# Minibinder design against a putative pyridoxamine 5'-phosphate oxidase domain protein

The target is a pyridoxamine 5'-phosphate oxidase putative domain-containing protein from an Actinomycetota bacterium.

Target sequence: MRGDGTPGSCPVTPYVVNGQVVVTSTLAFTAKAAAVRRDARVALLAGGQLAVGSAEVFVDDSPRWFDENIREAEMEKFPPTRSILAVPGHRCLFPWYVGRIVIRFTPDSIERVEGGDEITATQLVNGKLRIEPILVEADGTPAVADLHDGAAQILFHEEHEKMADLRQVSLRGSVSEGRFLEIHRSGSLAPSPTGACAQLGELRSMARSARRNRDKISSWRAA

Starting binder sequence: MTKEELIERIEREMRDVEEDDDEAYSELDEEMREQLKAMLEAVKRGEVKEIFQQARGRVEAELEDGEVLAGFLIDDDDDDLFGSPF

Predicted structure:
């Protein structure tokens, strides 16, 4: 849930650790965890299934949790992780990458959902999160006729070059009488640079973000 | 993203780059700072036609003459753009 009480969503990579579904972020990105801390209600759409439940935040800003729980699985799934972990001294150079904010998910219900997950709508309906695959109309606008009236977030996401080029667009707005009224848009489906120079800039900017997040992350670990 | 929001984000990132004293990255950091400065000046002069927010904090500003300026501006308070553990 966003700070204004409206639903938000993002693409995630879930892992299974000790029989529990987890989602992580590096220390450079805290927004998913902040949303969970504000409102523990979480929904996950994956593999044709919508799981609705609750989540809790755990922080290990050392490499221990990452190394023990997801290192091998993430190296298999993500070329960027393989690249970073191949750098000698990466624990010293990128401590914010191997430190993790962990979101542990406990499902209350699971249902089958038809459709892909490249375009989805997220709504809070009668206090319960719903994620629905949707289509676009011929003019490219979201097909929202079957959604509930009220606040909605629409997510477009595309994976290119085996997760090395992740693109997303988030639309926030409302559904009324089968129409989506957009009030905010972020992201882009345009190709992103994938060369070494672009990666260095990304990593440097993320290191600065993790530094800005230091006090917030420390407060989450102590709680 | 509004122009006022972009100005605020750019100014914050430039301050953070100036405060960074890691000698190993001094040339990269100076280049990143100069990119941000060019973007800030274009926004303040009203020359920016469109702003494209991309993955992993990359932002492009398209100028009225078709030139594109780019920089890295991670805004961790933007709930709408988080899609990877990266």
């Amino acid at each position: 849930m966003r700070g204004d009480g409206t639903p938000g969503s993002c693409p995630v990579t879930p892992y299974v650790v000790n029989g529990q579904v987890v989602v992580t972020s590096t220390l450079a990105f805290t927004a998913k965890a902040a949303a969970v801390r504000r409102d523990a209600r979480v929904a996950l759409l994956a593999g044709g299934q919508l799981a609705v439940g609750s989540a809790e935040v755990f922080v290990d800003d050392s490499p221990r949790w990452f190394d023990e729980n997801i290192r091998e699985a993430e190296m298999e799934k993500f070329p960027p992780t393989r690249s970073i972990l191949a750098v000698p001294g990466h624990r010293c150079l990128f401590p914010w990458y191997v430190g993790r904010i962990v979101i542990r998910f406990t499902p209350d219900s699971i249902e089958r959902v038809e459709g892909g997950d490249e375009i989805t709508a997220t709504q809070l309906v009668n206090g319960k999160l719903r994620i629905e695959p949707i289509l676009v109309e011929a003019d490219g606008t979201p097909a929202v006729a079957d959604l509930h009236d009220g606040a909605a977030q629409i997510l477009f996401h595309e994976e290119h070059e085996k997760m090395a080029d992740l693109r997303q667009v988030s639309l926030r707005g409302s559904v009324s009488e089968g129409r989506f009224l957009e009030i905010h848009r972020s992201g882009s489906l345009a190709p992103s640079p994938t060369g070494a120079c672009a990666q260095l800039g990304e990593l440097r900017s993320m290191a600065r973000s993790a530094r800005r997040n230091r006090d917030k992350i420390s407060s989450w670990r102590a709680a | 993203m509004t122009k006022e929001e972009l100005i605020e984000r750019i100014e914050r990132e430039m301050r953070d780059v100036e405060e960074d004293d890691d000698e190993a990255y001094s040339e990269l950091d100076e280049e990143m700072r100069e990119q941000l400065k060019a973007m800030l000046e274009a926004v303040k002069r009203g020359e920016v036609k469109e702003i494209f927010q991309q993955a992993r904090g990359r932002v492009e500003a398209e100028l009225e003459d078709g030139e594109v300026l780019a920089g890295f501006l991670i805004d961790d308070d933007d709930d709408d753009l988080f899609g990877s553990p990266f």

All structures and binding effects described here are computed, not measured.

## 1. Asp16Glu + Gly83Leu

Asp16Glu + Gly83Leu leaves predicted binding about unchanged, so the starting design is kept. In the binder's first helix, the longer Glu16 retains the salt bridge to target Arg212 and adds packing against it. In the binder's C-terminal loop, Leu83 only grazes target Gln168, where glycine made a backbone hydrogen bond.

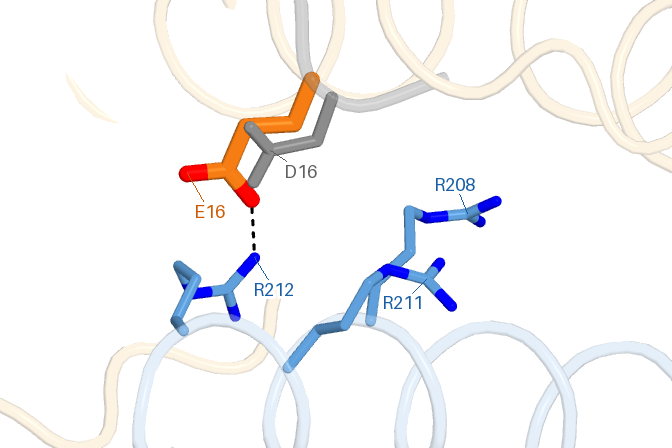
Asp16Glu beside target Arg208, Arg211 and Arg212, with the old side chain in gray, the new one in orange and target residues in blue. Throughout, dashed lines are the polar contacts of just the one model drawn; the text follows the consensus of the predictions, so the two can differ.

## 2. Gln54Phe + Arg56Phe

With Gln54Phe + Arg56Phe the design ranks higher and becomes the best design so far. Gln54, on the binder's first strand, hardly reached the target, whereas Phe54 lies against Ala190, Ser192 and Pro193 in a target loop. Nearby, binder Phe56 gives up arginine's salt bridge to target Glu202 but still packs against Glu202 and Met206, and now reaches target Phe29. Covering nonpolar surface probably outweighs the lost charge pair.

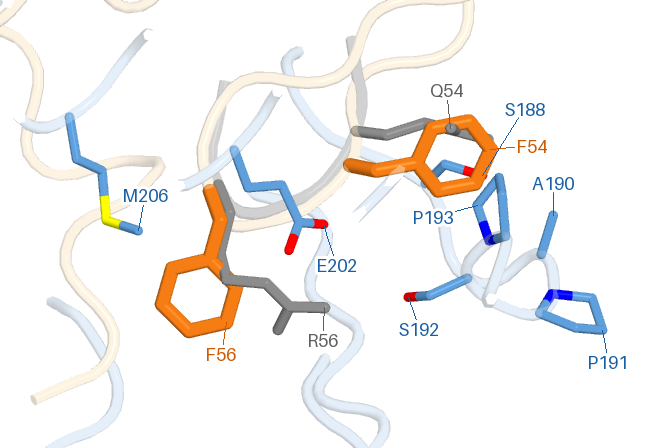
Gln54Phe and Arg56Phe with target Ala190, Ser192, Pro193, Glu202 and Met206.

## 3. Phe54Gln + Phe56Tyr

Phe54Gln + Phe56Tyr is predicted to weaken binding. The binder's restored Gln54 loses the ring's packing on target Ala190, Ser192 and Pro193. Binder Tyr56 hydrogen-bonds to the backbone of target Met163 but no longer meets Phe29. The new bond apparently cannot make up for the lost packing, and both phenylalanines stay.

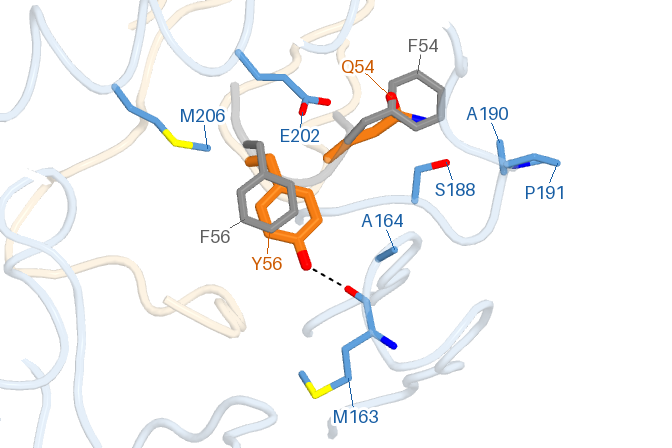
Phe54Gln and Phe56Tyr near target Met163, Ala190, Glu202 and Met206.

## 4. Phe54Leu

Phe54Leu scores below the best design so far and is dropped. Binder Leu54 rests on target Ser188 instead of Ala190, Ser192 and Pro193. This single mutation suggests that hydrophobicity is not enough here: the reach and flat face of a ring seem to suit the proline-containing loop.

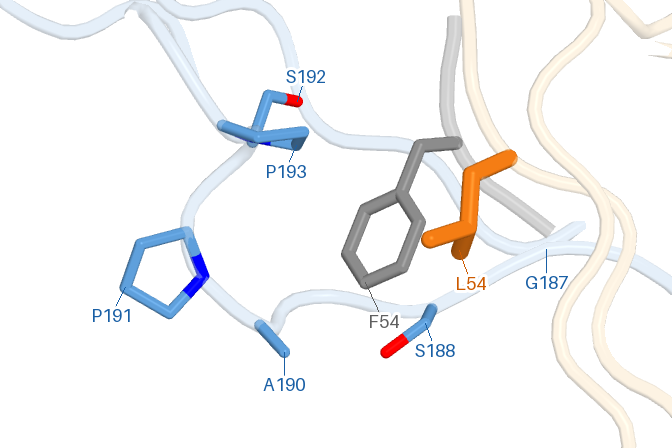
Phe54Leu beside target Ser188, Ala190, Ser192 and Pro193.

## 5. Glu13Phe

Predicted binding is essentially unchanged by Glu13Phe, which is not kept. The binder's first helix trades salt bridges with target Arg208 and Arg212 for ring packing on Arg212. Binder Asp20 and Asp21 pick up bridges to those arginines, so the surrounding acids may compensate.

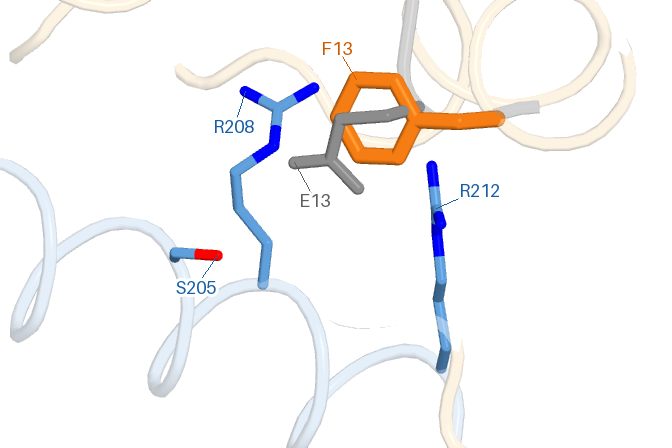
Glu13Phe facing target Ser205, Arg208 and Arg212.

## 6. Tyr25Phe

Tyr25Phe ranks level with the best design so far, and tyrosine stays. In the loop between the binder's helices, either ring packs against target Arg204. The hydroxyl appears to add little.

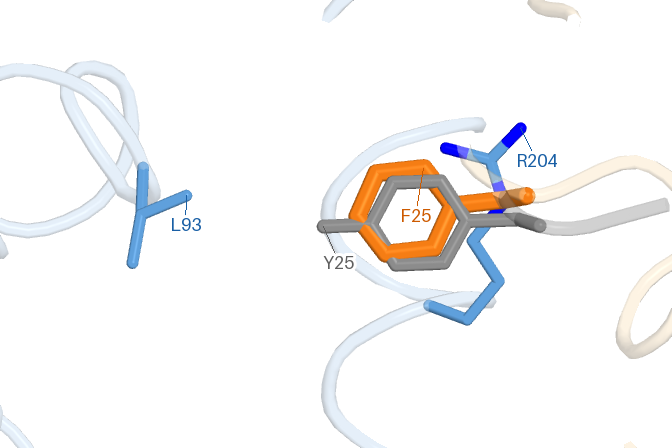
Tyr25Phe next to target Leu93 and Arg204.

## 7. Phe72Tyr

The predicted effect of Phe72Tyr is positive, making this the best design so far. On the binder's third strand, the ring packs against Ala198, Gly201 and Glu202 of a target helix, both before and after. The added hydroxyl makes no steady hydrogen bond in this model, and the contacts do not explain the gain.

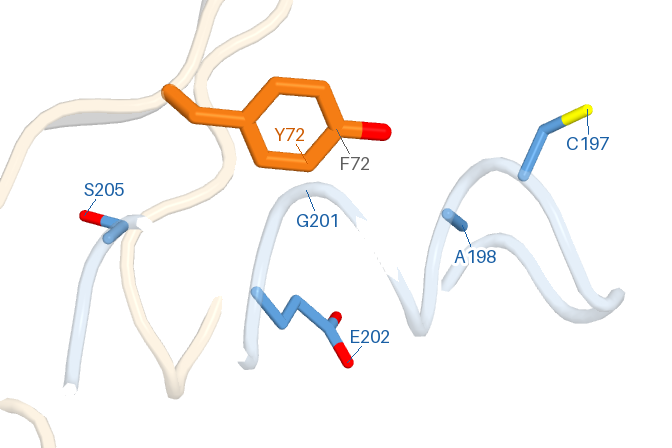
Phe72Tyr against target Ala198, Gly201, Glu202 and Ser205.

## 8. Gln53Asp

Gln53Asp ranks lower, so glutamine is retained. On the binder's first strand, both residues hydrogen-bond to the backbone of target Gly187 and pair backbone to backbone with Ser188. Aspartate even adds packing on target Ser186. No lost contact accounts for the result, but a charge held against the target's backbone may cost more to strip of water than a neutral amide does.

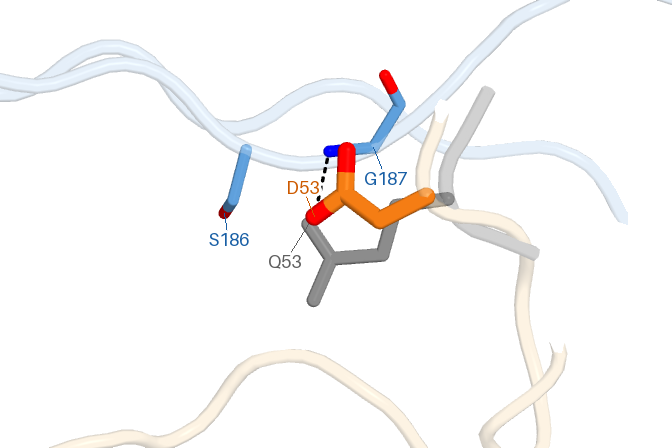
Gln53Asp beside target Ser186 and Gly187.

## 9. Tyr25Trp

Tyr25Trp has a neutral predicted effect and is not carried forward. The binder's larger ring keeps the contact with target Arg204 and extends to Leu200. Since three different aromatics score alike, ring size seems to matter little here.

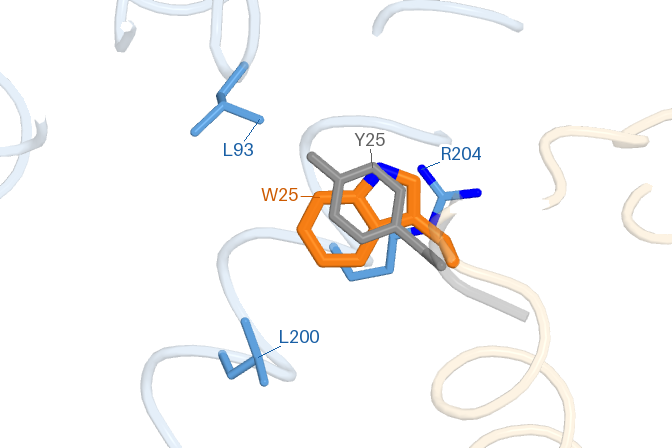
Tyr25Trp near target Leu93, Leu200 and Arg204.

## 10. Gln53Glu + Leu81Phe

Predicted binding is reduced by Gln53Glu + Leu81Phe, and neither is kept. Binder Glu53 preserves glutamine's hydrogen bonds but, like aspartate, brings a negative charge. In the binder's C-terminal loop, Leu81 lay against target Gly8, Ser9, Cys10 and Ala31, while Phe81 finds no stable contact. Either mutation could be responsible.

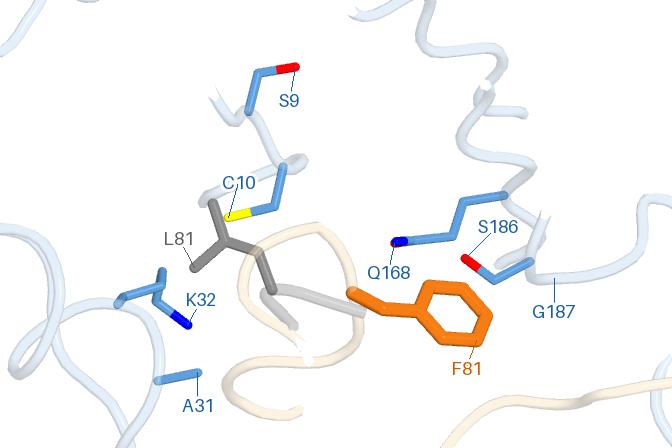
Leu81Phe with target Ser9, Cys10, Ala31, Lys32, Gln168, Ser186 and Gly187.

## 11. Asp16Asn + Asp76Asn + Phe86Tyr

Asp16Asn + Asp76Asn + Phe86Tyr is predicted to strengthen binding, and the result becomes the best design so far. Binder Asn16 packs on target Arg212 as aspartate did. In the binder's loop, Asn76 leaves target Phe29 and Thr30, keeps a hydrogen bond to Asn213 and adds one to Ser209.

The binder's last residue moves away from target Phe78. As Tyr86, it packs on target Pro11, His157 and Leu166, pairs with the Pro11 backbone and hydrogen-bonds to His157. This may anchor the tail, although the gain cannot be assigned to one mutation.

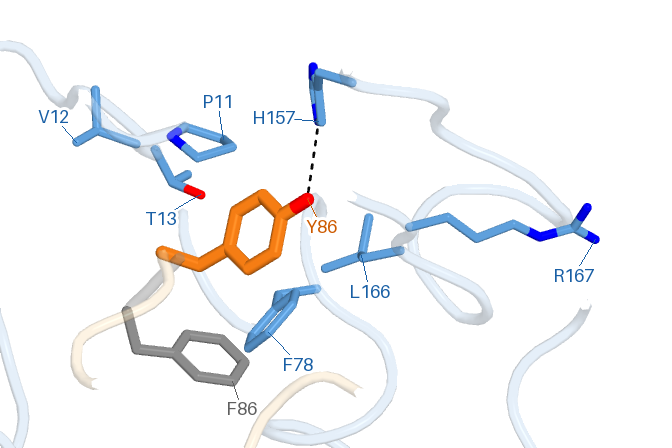
Phe86Tyr with target Pro11, Phe78, His157 and Leu166.

## 12. Asn16Glu + Leu28Ala

The design carrying Asn16Glu + Leu28Ala ranks lower and is set aside. Binder Glu16 forms a salt bridge with target Arg212, while neighboring Asp20 loses its bridge to target Arg211. On the binder's second helix, Ala28 still touches target Arg204 but is too short to reach Leu200. Glu16 was tolerated in design 1, so the smaller side chain at 28 is the likelier cause.

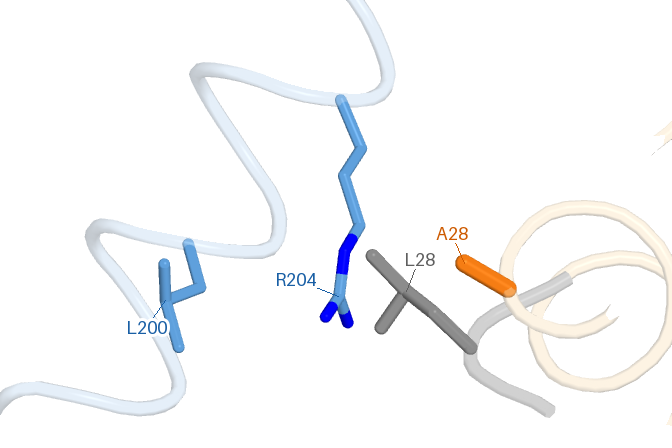
Leu28Ala opposite target Leu200 and Arg204.

## 13. Tyr25Trp + Ala70Gln + Leu81Phe

Tyr25Trp + Ala70Gln + Leu81Phe scores about the same as the best design so far, which stands. Binder Trp25 again reaches target Leu200, and position 70, on the binder's third strand, stays clear of the target. This time Phe81 occupies leucine's site on target Gly8, Ser9, Cys10, Ala31 and Lys32, extending to Ala35. The site appears to accept a ring without rewarding it.

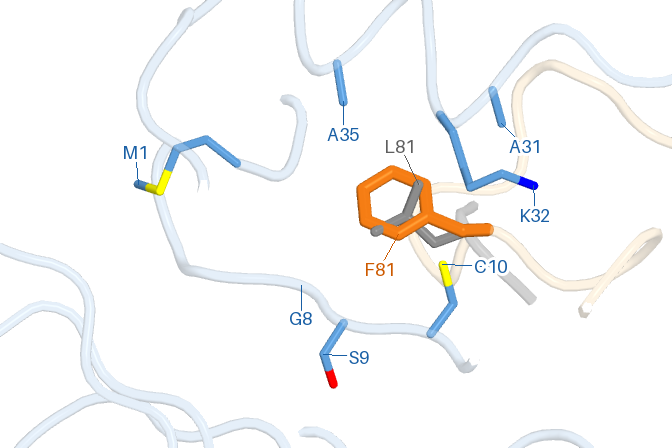
Leu81Phe among target Gly8, Ser9, Cys10, Ala31, Lys32 and Ala35.

## 14. Glu60Asp + Leu81Met

Glu60Asp + Leu81Met makes no clear difference to predicted binding and is not adopted. Either acid at position 60, on the binder's second strand, only brushes target Pro193. Binder Met81 covers the same target residues as leucine, consistent with a site that accepts several nonpolar shapes.

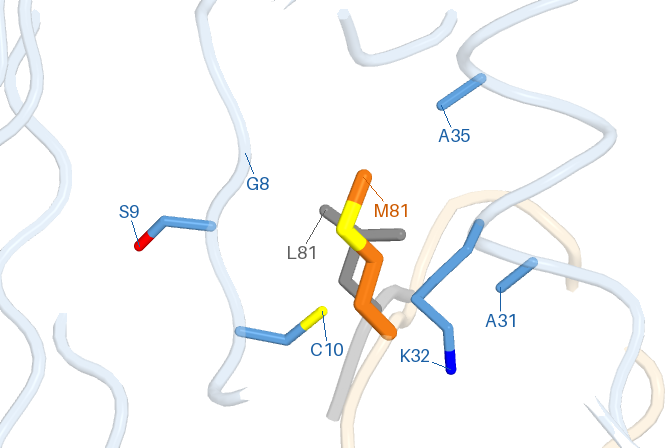
Leu81Met among target Gly8, Ser9, Cys10, Ala31, Lys32 and Ala35.

## 15. Met32Glu + Gln53Glu + Ala55Pro

For Met32Glu + Gln53Glu + Ala55Pro the predicted effect is negative, and all three are discarded. On the binder's second helix, Glu32 bridges to target Arg208 but gives up methionine's packing on Gly201, Arg204 and Arg208. Binder Glu53 keeps glutamine's contacts. Pro55 hardly meets the target and removes a backbone amide hydrogen from the binder's strand. Any of these could contribute, though an acid at 53 again accompanies a lower rank.

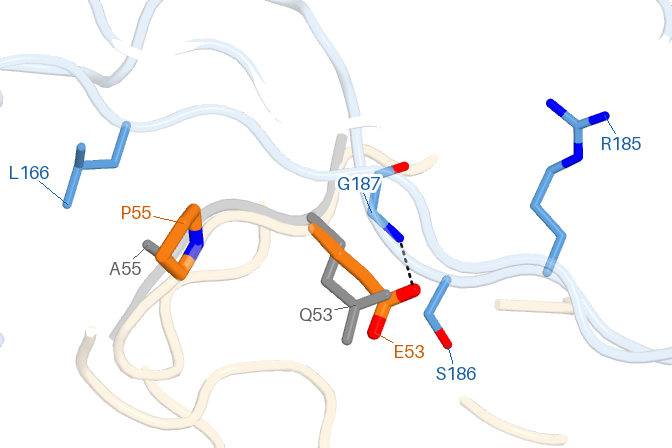
Gln53Glu and Ala55Pro near target Leu166, Arg185, Ser186 and Gly187.

## 16. Leu73Val + Leu81Phe

Leu73Val + Leu81Phe scores above the best design so far and replaces it. Binder position 73 makes no lasting target contact as either residue. Phe81 leaves the site around target Cys10 and Ala31 to pack on Gln168, Ser186 and Gly187, and binder Asp80 gains salt bridges to target Arg2 and Arg172. Phe81 did not settle here in designs 10 or 13, so the gain may reflect a rearranged loop, perhaps helped by Val73, rather than the ring alone.

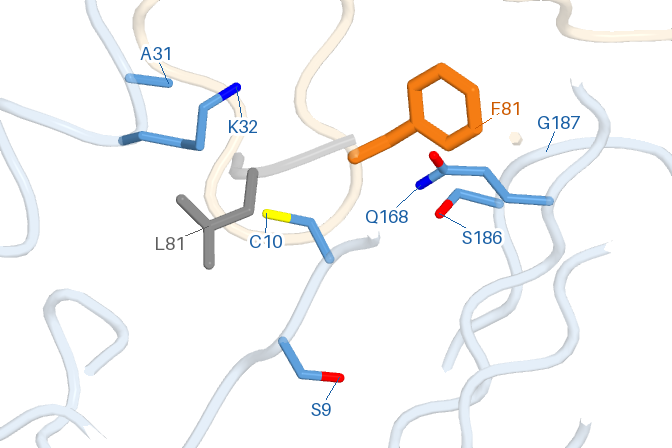
Leu81Phe with target Cys10, Ala31, Lys32, Gln168, Ser186 and Gly187.

## 17. Phe54Asn + Tyr86Phe

Phe54Asn + Tyr86Phe ranks far lower and is rejected. Binder Asn54 hydrogen-bonds to target Glu202 but abandons Ala190, Ser192 and Pro193. Binder Phe86 leaves target Pro11, Val12 and Leu166 for target Pro80 and Tyr97. Disturbing two separate anchoring points at once may explain the size of the drop.

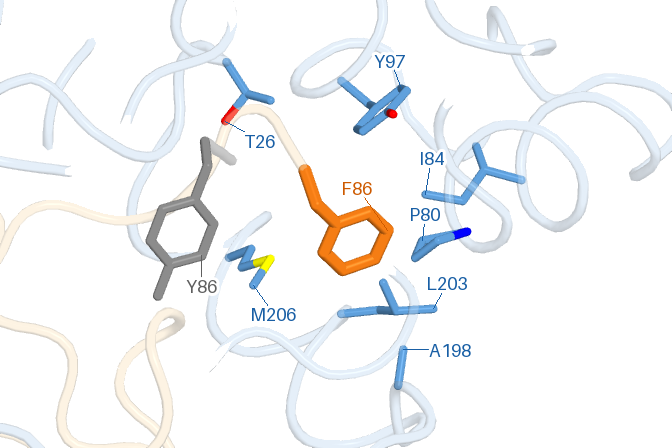
Tyr86Phe near target Pro80 and Tyr97, with the old binder superimposed on the new pose.

## 18. Asp80Met + Tyr86Phe

Predicted binding falls with Asp80Met + Tyr86Phe, so neither is carried forward. Binder Asp80 had salt bridges to target Arg2 and Arg172, backbone hydrogen bonds to Ser170 and Ser186, and packing on His184. Met80 loses them all and merely grazes target Ala31. Binder Phe86 again moves, now to target Phe78, Pro80 and Tyr97. This suggests that the tyrosine hydroxyl helps position the tail, though its effect is not isolated.

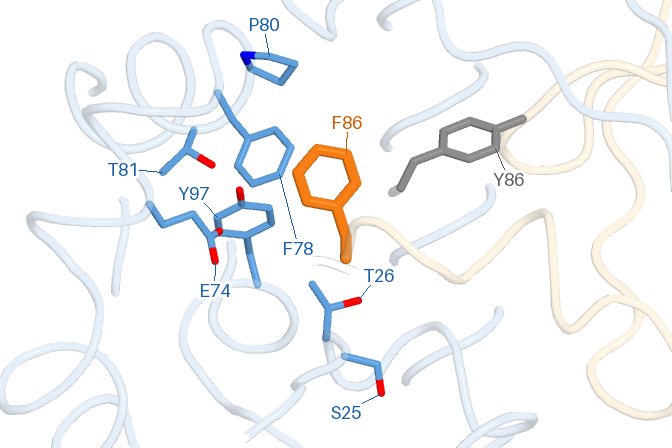
Tyr86Phe near target Phe78, Pro80 and Tyr97, with the old binder superimposed on the new pose.

## Final design

Design 16 is the best overall, ranking far higher than the start with a confidently predicted interface. It carries Asp16Asn + Gln54Phe + Arg56Phe + Phe72Tyr + Leu73Val + Asp76Asn + Phe86Tyr, together with Leu81Phe.

Final binder sequence: MTKEELIERIEREMRNVEEDDDEAYSELDEEMREQLKAMLEAVKRGEVKEIFQFAFGRVEAELEDGEVLAGYVIDNDDDDFFGSPY

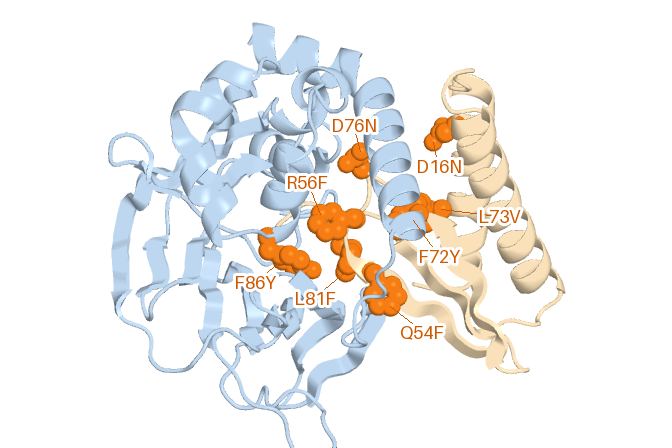
The final complex, with the target in pale blue, the binder in pale orange and side chains that differ from the start as orange spheres.

## What this target wants from a binder

The predictions favor aromatic rings at the center of the interface. Binder Phe54 covers the target loop from Ala190 to Pro193, Phe56 meets target Phe29 and Met206, and Tyr72 lies along the target helix, hydrogen-bonding to the Ala198 backbone in the final model. Single mutations support the choices at 54 and 72. Binder Gln53, which pairs with target Ser188, is favored as a neutral amide.

Against target Arg204, Arg208, Arg211 and Arg212, the models pair the binder's acidic Glu13, Asp20 and Asp29 with nonpolar Leu28 and Met32. Binder positions 13, 16 and 25 tolerate some variation, and adding a salt bridge here does not reliably improve the rank.

In the binder's C-terminal loop, the favored combination has Asn76 for hydrogen bonds, Asp80 between target Arg2 and Arg172, Phe81 alongside Val73, and Tyr86 on target Pro11, Val12 and Leu166. This evidence comes from combined mutations in a loop that shifts between models, so it is less certain.

The predictions argue against acids at binder position 53 and against smaller or polar replacements for Phe54. More tentatively, they disfavor shrinking Leu28, charging position 32, removing the acid at 80 or returning to phenylalanine at 86.